# Mutating an antibody Fv against C. elegans R07B1.6

The starting design is an antibody Fv modelled across the loops and neighbouring strands of R07B1.6, an uncharacterized protein from Caenorhabditis elegans. Every structure and every effect on binding here is computed, not measured.

Target: MHLFFAHILAVSIVVRITDSCAATSGTTTTTIAPTTCTTCTTDLIGIVTGNDGDMTPTSAITADANGCSVITYTCERTPVVATDVVLITFYSDSQNPTDVGTENGVGTANVVMNCVNGQWVKEGIVINDVECQIIT

Starting design: VH: QITLKESGPTLVKPTQTLTLTCTVSGFSLTRLSVNWIRQPPGKALEWLGVIWNKGNKFYNAAFMSRLTITKDNSKNQVVLTMNNMDPVDTATYYCARFPGAGPYFYFAYWGQGTLVTVSS VL: DIQMTQSPSSLSASVGDRVTITCKASQDISYYLAWYQQKPGKAPKLLIYDASNRYTGVPDRFSGSGYGTDFTFTISSLQPEDIATYFCQQDYELPWTFGQGTKLEIK

The two are predicted to dock like this:
């Protein structure tokens, strides 16, 4: 929630806010974001390397309408080559791969995952690794 | 030590099918791709096609109708098949590999090449 | 297909000379260009990648530059062992294409 532009009140570690020691400035009140959907970080996702075409994707964490974290991985050459065939494969365990899925693109490809209970999830499955591959 | 070596017939009659085998060592076909490239005598190199680690294949459209690339990962072999050979297909045929993991589509490792002559 | 046109098609130079070869792409290929050396009867040897980077083990006298459509390959001081054909290759998009080559001879 706090997809709202207004809600700053939350409990945050960084917190700036906290002025201190307290995040809440007791003021206008607003509610609290659940910590289990805002705690995910990029280091929870391993980047697969070693196959031809593999490269490091870029990532960005944003918030969804409910204030929960969303990560987007973007796979593309720099500068973009508009004719590239681009694959992002996402895995529960790339070392014992039962592939969870692949997103395809031309020039670029993206995969989006949601933070649920401190883990990145796509289609109900916890994702632990991502592979960005340019194949042409 | 990384090596690639082409083997197969050196003389083929017009209309026959050419089959060349690239035997690789020092790397795994489950991770890295292999390309076929040819060079007609005195002319520029021509890229023919690639087979990727996951089995995806991409061919030069100029040859696509008569070209097949396959592989056997356990035998470390990549096979080029080219149908309906013609004297203009006389060339040295190479298998070649990209430098390593990454989107780097230039050729750091080459086989020695095999000259295939197409004539009656 | 992206055409790669080299100039000159052949040249002769003396040991110690600075040699320059150009490669022109028929469309913008950014820096996605490589240079090779090929001696008679041998497979090509990669010298330069990404337009300007020397590959491992390549002597400092070899260099490259350019971006977009116009690329230059330079040998700063020609050596006797540099007799070969030199050619460029774009790795921007399929099919990857090669220049027709520049045959370099020593006077």
């Amino acid at each position: 929630m706090h997809l709202f532009f207004a809600h700053i009140l939350a409990v945050s570690i960084v917190v700036r806010i906290t002025d201190s020691c307290a995040a809440t400035s007791g003021t206008t009140t607003t509610t609290i974001a659940p910590t289990t959907c805002t705690t995910c970080t990029t280091d929870l996702i391993g980047i697969v390397t070693g196959n031809d075409g593999d490269m490091t994707p870029t990532s960005a964490i944003t918030a969804d309408a409910n204030g929960c974290s969303v990560i987007t991985y973007t796979c593309e050459r720099t500068p973009v080559v508009a004719t590239d065939v681009v694959l992002i494969t996402f895995y529960s365990d790339s070392q014992n791969p039962t592939d969870v899925g692949t997103e395809n693109g031309v020039g670029t490809a993206n995969v989006v995952m949601n933070c649920v209970n401190g883990q990145w999830v796509k289609e109900g499955i916890v994702i632990n690794d991502v592979e960005c591959q340019i194949i042409t | 030590q990384i090596t690639l070596k082409e083997s197969g017939p050196t003389l083929v009659k017009p209309t026959q099918t050419l089959t060349l085998t690239c035997t690789v060592s020092g790397f795994s076909l489950t991770r890295l791709s292999v390309n076929w490239i040819r060079q007609p005598p005195g002319k520029a190199l021509e890229w023919l096609g690639v087979i990727w680690n996951k089995g995806n294949k991409f061919y030069n459209a100029a040859f696509m109708s008569r070209l097949t690339i396959t592989k056997d990962n356990s035998k470390n072999q990549v096979v080029l098949t080219m149908n309906n050979m013609d004297p203009v297909d006389t060339a040295t045929y190479y298998c070649a590999r990209f430098p390593g993991a990454g989107p780097y589509f230039y050729f750091a490792y080459w086989g020695q090449g095999t000259l295939v002559t197409v004539s009656s | 297909d992206i055409q790669m046109t080299q100039s000159p098609s052949s040249l002769s130079a003396s040991v110690g000379d600075r040699v320059t070869i150009t490669c022109k792409a028929s469309q913008d290929i950014s820096y996605y260009l490589a240079w090779y050396q090929q001696k008679p009867g041998k497979a090509p040897k990669l010298l330069i990648y990404d337009a300007s980077n020397r590959y491992t083990g390549v002597p400092d006298r070899f260099s490259g530059s350019g971006y977009g459509t116009d690329f230059t390959f330079t040998i700063s001081s020609l050596q006797p062992e540099d007799i070969a054909t030199y050619f460029c290759q774009q790795d921007y998009e399929l099919p990857w294409t090669f220049g027709q080559g520049t045959k370099l001879e020593i006077k």

H: and L: mark the binder's heavy and light chains; unprefixed residues belong to the target. Numbering is sequential along each chain.

CDR-H1 holds D52, while CDR-H2 reaches E131, Q133 and the terminal I135 and T136. CDR-H3 lies against G53, D54, M55, R77 and I134. The light chain covers the loop from R77 to T83.

Each round mutates the baseline, the best design so far, and is compared with it.

## Round 1: H:N53→T and H:A101→Q

What do threonine in CDR-H2 and glutamine in CDR-H3 do together?

Result: The pair is predicted to be neutral, so the baseline stays. H:N53's hydrogen bond to Q133 and H:A101's contact with G50 disappear. New hydrogen bonds elsewhere, including H:R31 to N51, may compensate.

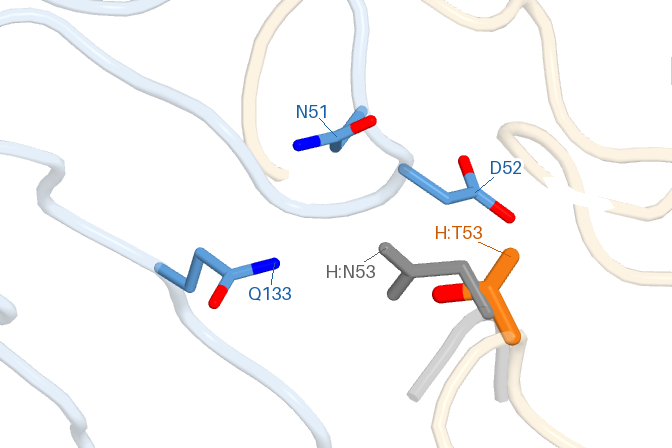
H:N53→T near N51, D52 and Q133, with the old side chain gray, the new one orange and target residues blue. Throughout, dashed lines are the polar contacts of just the one model drawn; the text follows the consensus of the predictions, so the two can differ.

## Round 2: H:P103→K and L:L94→N

How do polar replacements fare in CDR-H3 and CDR-L3?

Result: Predicted binding holds steady, and neither is kept. Lysine retains proline's contacts with M55 and R77 but loses I134. L:N94 trades packing against T136 for a hydrogen bond to its backbone, possibly offsetting that loss.

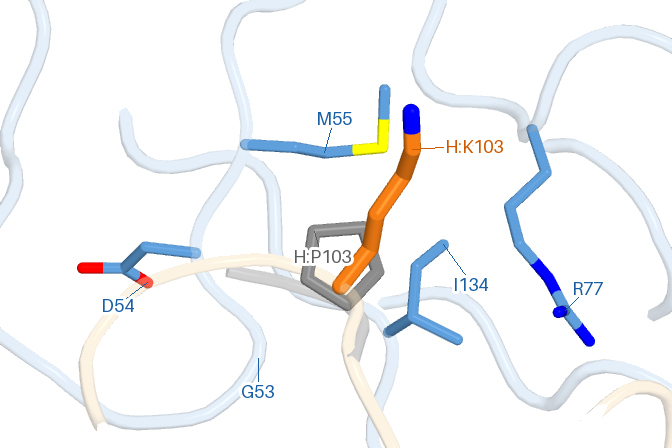
H:P103→K beside M55, R77 and I134.

## Round 3: H:P103→Q and L:Y31→V

What about glutamine for the proline, with valine in CDR-L1?

Result: The modelled interaction probably gets weaker, and the baseline stands. Glutamine only grazes proline's patch of M55, R77 and I134. Valine loses tyrosine's contact with P79 and, lacking a hydroxyl, its bond to the T78 backbone. Either could be responsible.

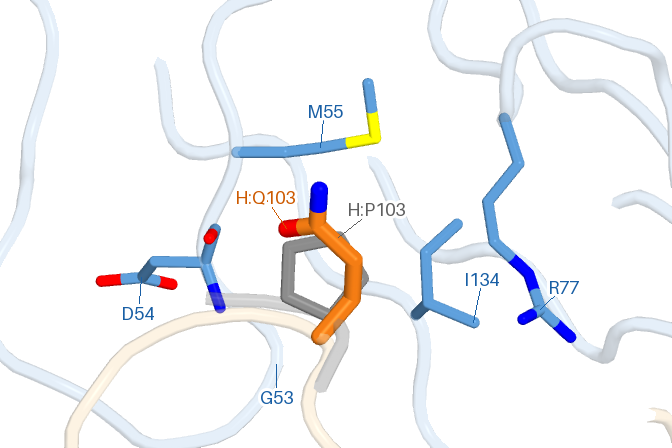
H:P103→Q facing M55, R77 and I134.

## Round 4: L:Y92→Q

Does exchanging a CDR-L3 ring for an amide matter?

Result: The mutation is predicted to be neutral and is not kept. The hydrogen bond to R77 uses the binder's backbone and survives, and glutamine still rests against V81. The ring appears dispensable.

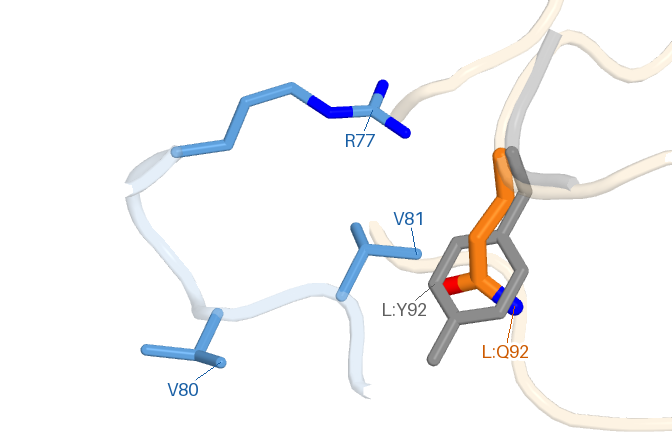
L:Y92→Q with R77, V80 and V81.

## Round 5: H:P103→L

How does leucine compare with proline in CDR-H3?

Result: It is predicted to diminish binding and is dropped. Leucine still touches M55, R77 and I134, but H:G102 loses its bond to D54 and L:Y31 lets go of T78 and P79. Proline's compact, backbone-restricting ring may help seat the surrounding loops.

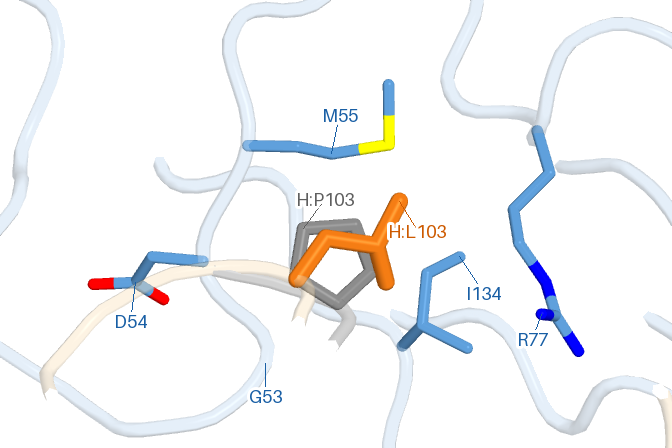
H:P103→L among D54, M55, R77 and I134.

## Round 6: H:F58→E and H:F105→T

What happens when phenylalanines in CDR-H2 and CDR-H3 become polar?

Result: The design is far less likely to bind, by the model, and is discarded. In the baseline, H:F58 meets T136, and H:F105 meets R77 and I134. The mutant cannot be placed reliably, so lost aromatic packing is only a plausible cause.

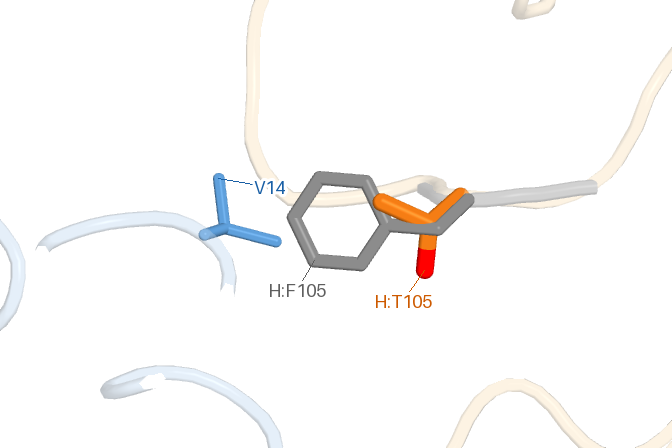
H:F105→T and target V14, with the old binder overlaid on the new pose.

## Round 7: H:L32→N and H:W52→L

How does an amide in CDR-H1 combine with leucine in CDR-H2?

Result: The combination is predicted to be deleterious, with some doubt, and is set aside. H:N32 adds a hydrogen bond to D52, while H:L52 keeps I135 but loses tryptophan's reach to D52 and G53. An added hydrogen bond guarantees no gain.

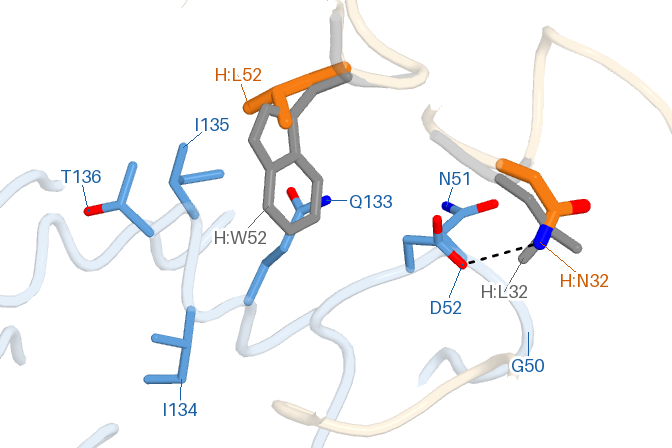
H:W52→L and H:L32→N around D52 and I135.

## Round 8: H:K54→R and L:Y32→F

What follows from conservative swaps in CDR-H2 and CDR-L1?

Result: They are predicted to boost binding greatly, and both enter the baseline. Arginine keeps lysine's salt bridge with E131 and hydrogen bond to Q133, and its broader guanidinium group also bonds to T89. Phenylalanine still lies against R77, P79 and V81, without tyrosine's bonds to the backbone of T78 and P79. Neither mutation is tested alone, so the credit cannot be divided.

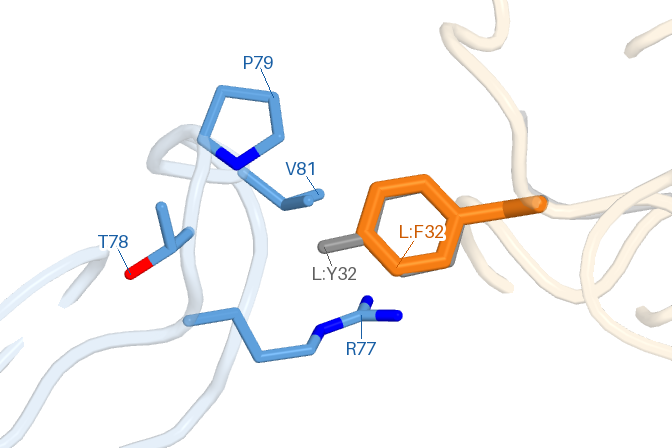
L:Y32→F beside R77, T78, P79 and V81.

## Round 9: H:F58→N and L:F32→Y

What if that tyrosine returns while CDR-H2 gains an asparagine?

Result: The modelled interaction gets much weaker, so the baseline stays. Tyrosine regains its hydrogen bonds, but H:N58 merely brushes T136, where phenylalanine covered V85, I135 and T136. H:R54 also loses T89 and E131. Removing H:F58 again accompanies a large loss, though the tyrosine may contribute.

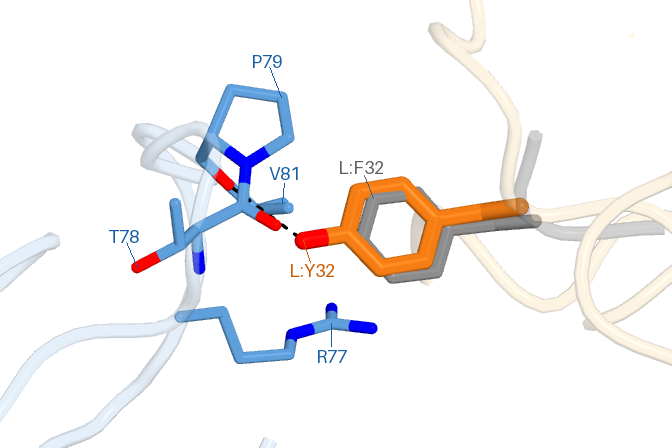
L:F32→Y against R77, T78, P79 and V81.

## Round 10: H:L32→Y and H:W52→Q

What comes of adding an aromatic to CDR-H1 and removing one from CDR-H2?

Result: This is predicted to destabilize the complex severely and is discarded. Tyrosine hardly reaches D52, which leucine lay against. Glutamine contacts I135 and bonds to its backbone, but gives up D52, G53 and T136. Nearby, H:N53 loses Q133 and H:R54 loses T89, suggesting a disturbed CDR-H2.

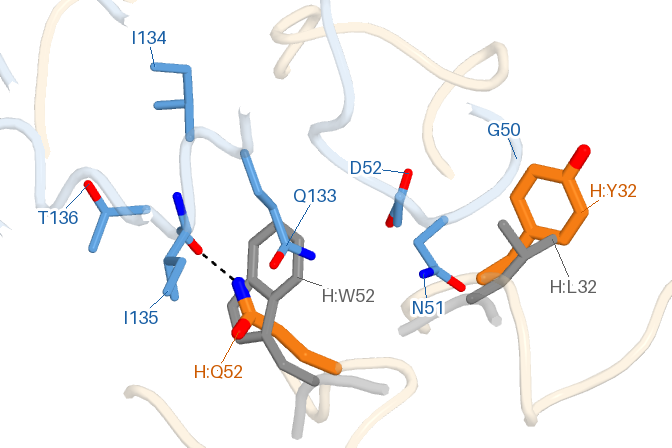
H:W52→Q and H:L32→Y near D52, I135 and T136.

## Round 11: H:G102→H and L:Y92→K

How do histidine in CDR-H3 and lysine in CDR-L3 fare?

Result: They are predicted to diminish binding, and neither is kept. Lysine preserves tyrosine's contacts with R77 and V81. Histidine loses glycine's backbone hydrogen bonds with G53 and D54, making it the likelier cause.

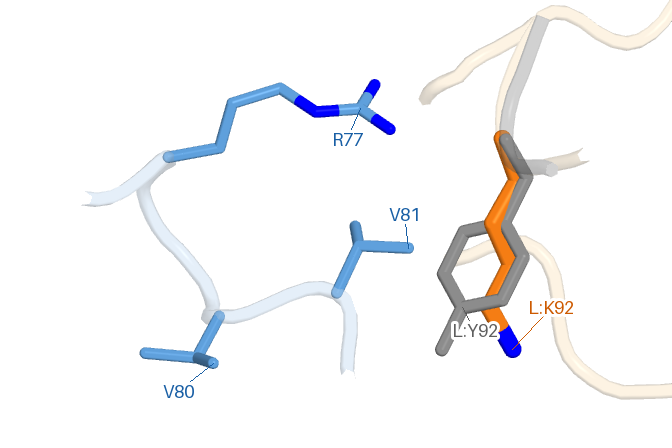
L:Y92→K alongside R77, V80 and V81.

## Round 12: H:G102→S

What does a small side chain at that glycine do alone?

Result: Serine is predicted to be deleterious and is dropped. It too loses the backbone bonds with G53 and D54, and only skims that loop. This close approach may depend on glycine's small size or unusual backbone freedom.

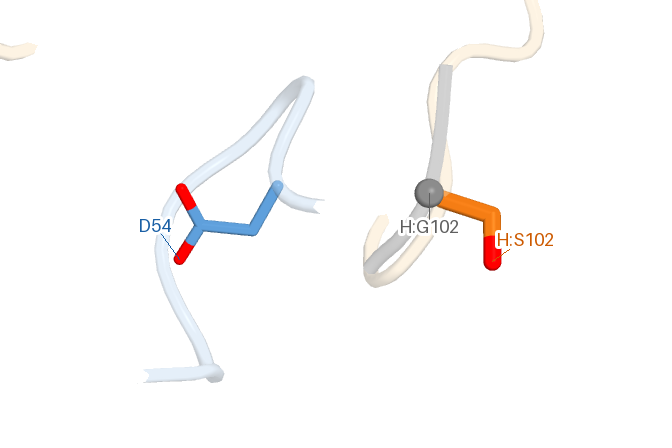
H:G102→S next to D54.

## Round 13: H:W52→I

How does isoleucine compare with the CDR-H2 tryptophan?

Result: The modelled interaction is essentially unchanged, and the baseline stands. Isoleucine keeps I135 while losing D52, G53 and the bond to the T136 backbone. Tryptophan's wider reach apparently adds little.

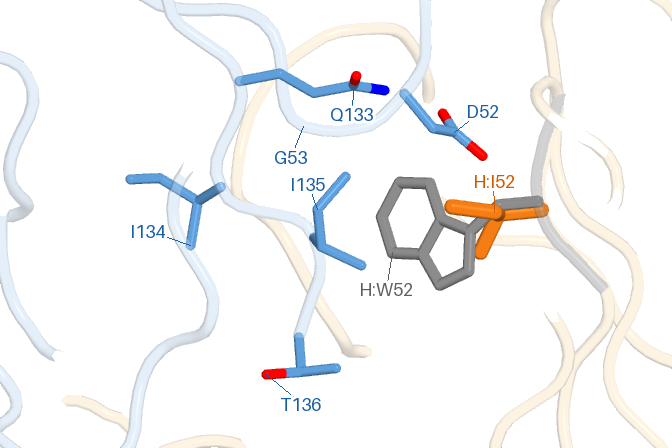
H:W52→I with D52, G53, I135 and T136.

## Round 14: H:R54→Q and H:P103→M

What do glutamine in CDR-H2 and methionine in CDR-H3 bring?

Result: By the model, this design is much less likely to bind, and it is discarded. Uncharged glutamine keeps Q133 but loses T89 and the E131 salt bridge. Methionine retains proline's partners, yet H:G102 loses its bond to D54, as with leucine. Both mutations may contribute.

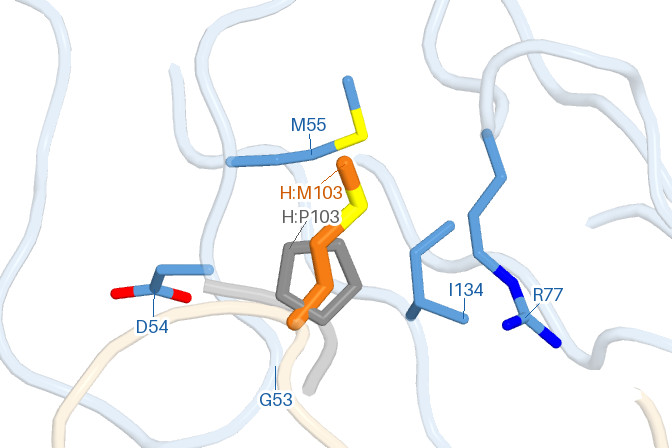
H:P103→M near D54, M55, R77 and I134.

## Round 15: H:W52→L and H:F98→H

What happens when this leucine is paired with histidine in CDR-H3?

Result: The pair is predicted to be neutral and is not adopted. Leucine holds only I135, and histidine replaces phenylalanine's packing against D52 with a hydrogen bond. This hints that H:L32→N was the liability in round 7, although the baseline differs.

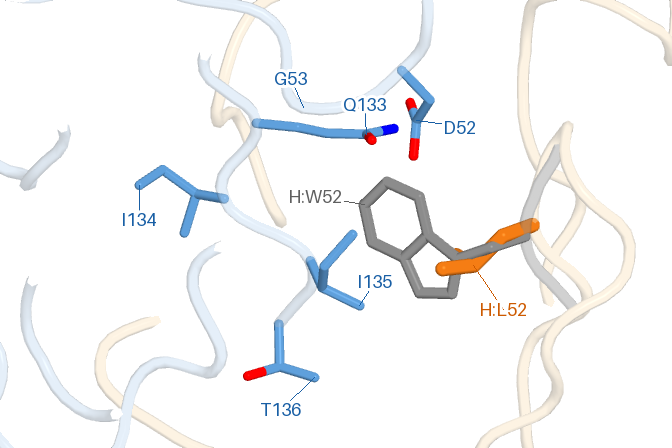
H:W52→L beside D52, G53 and I135.

## Round 16: H:A101→G

Does removing a methyl group from CDR-H3 matter?

Result: It is predicted to be beneficial and joins the baseline. Alanine only grazes N51, D52 and D54, and glycine only D54. H:G102 even loses its backbone bonds with G53 and D54, so the contacts do not explain the gain. Those bonds alone seem insufficient to account for round 12.

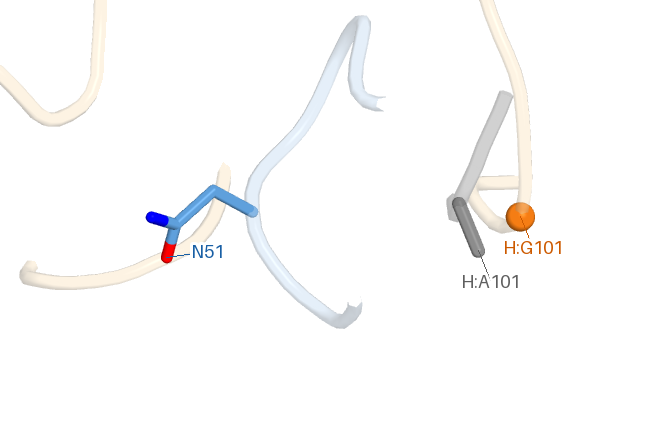
H:A101→G near N51.

## Round 17: H:W52→N and H:N56→F

What if CDR-H2's aromatic and amide positions trade places?

Result: The exchange is predicted to stabilize the complex, and both mutations are kept. H:N52 gives up packing against D52, G53 and I135 for a hydrogen bond to the T136 backbone. H:F56 meets I135 as asparagine did, but its nonpolar ring plausibly suits isoleucine better. Their separate effects are unknown.

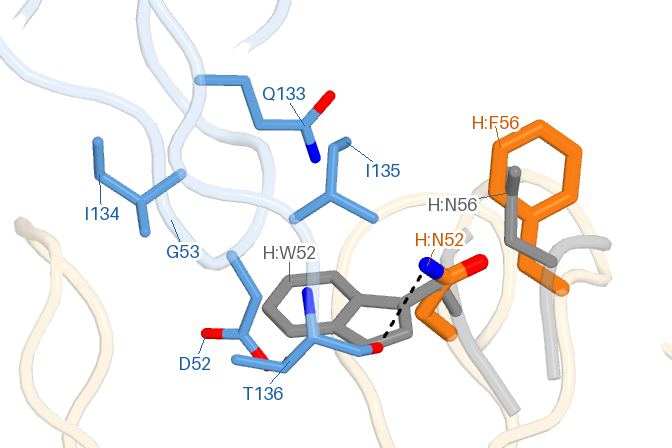
H:W52→N and H:N56→F around D52, I135 and T136.

## Round 18: H:L32→R

How does an added positive charge in CDR-H1 fare?

Result: The modelled interaction gets weaker, so leucine stays. Where leucine simply lay against D52, arginine forms a salt bridge and also bonds to the G50 backbone. However, D52 loses a hydrogen bond from H:S33 and its contact with H:F98, which may cost more than the charge pair returns.

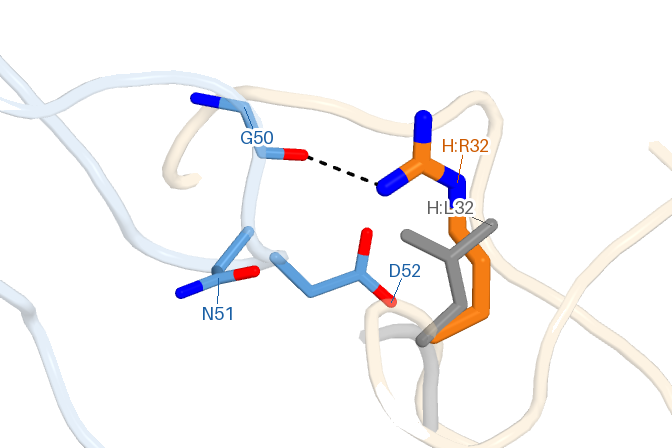
H:L32→R with G50, N51 and D52, the old binder overlaid on the new pose.

## The final design

The best design comes from round 17 and carries H:W52→N, H:K54→R, H:N56→F, H:A101→G and L:Y32→F. It is predicted to bind far better than the start, with a confidently modelled interface.

Final design: VH: QITLKESGPTLVKPTQTLTLTCTVSGFSLTRLSVNWIRQPPGKALEWLGVINNRGFKFYNAAFMSRLTITKDNSKNQVVLTMNNMDPVDTATYYCARFPGGGPYFYFAYWGQGTLVTVSS VL: DIQMTQSPSSLSASVGDRVTITCKASQDISYFLAWYQQKPGKAPKLLIYDASNRYTGVPDRFSGSGYGTDFTFTISSLQPEDIATYFCQQDYELPWTFGQGTKLEIK

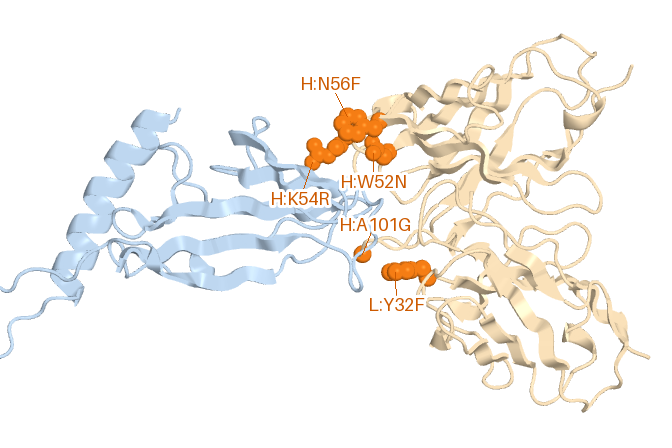
The whole final complex, with the target pale blue, the binder pale orange and side chains that differ from the start as orange spheres.

## What this target wants

The predictions favor arginine at H:54, facing T89, E131 and Q133, together with phenylalanine at L:32 against R77, P79 and V81. Around I134, I135 and T136 they favor the rings of H:F58 and H:F105, and H:F56 paired with the hydrogen-bonding H:N52. All of this evidence comes from paired mutations.

Single mutations support a compact CDR-H3, with glycines at H:101 and H:102 and proline at H:103 against M55, R77 and I134. They also favor leucine over arginine at H:32, leaving H:S33 to hydrogen-bond with D52. L:92 and H:52 tolerate losing their rings.

By the model, it is best to avoid side chains at H:102, leucine at H:103 and, less certainly, an uncharged H:54 or polar replacements for H:F58 and H:F105. Weigh any new hydrogen bond or salt bridge against the contacts it displaces.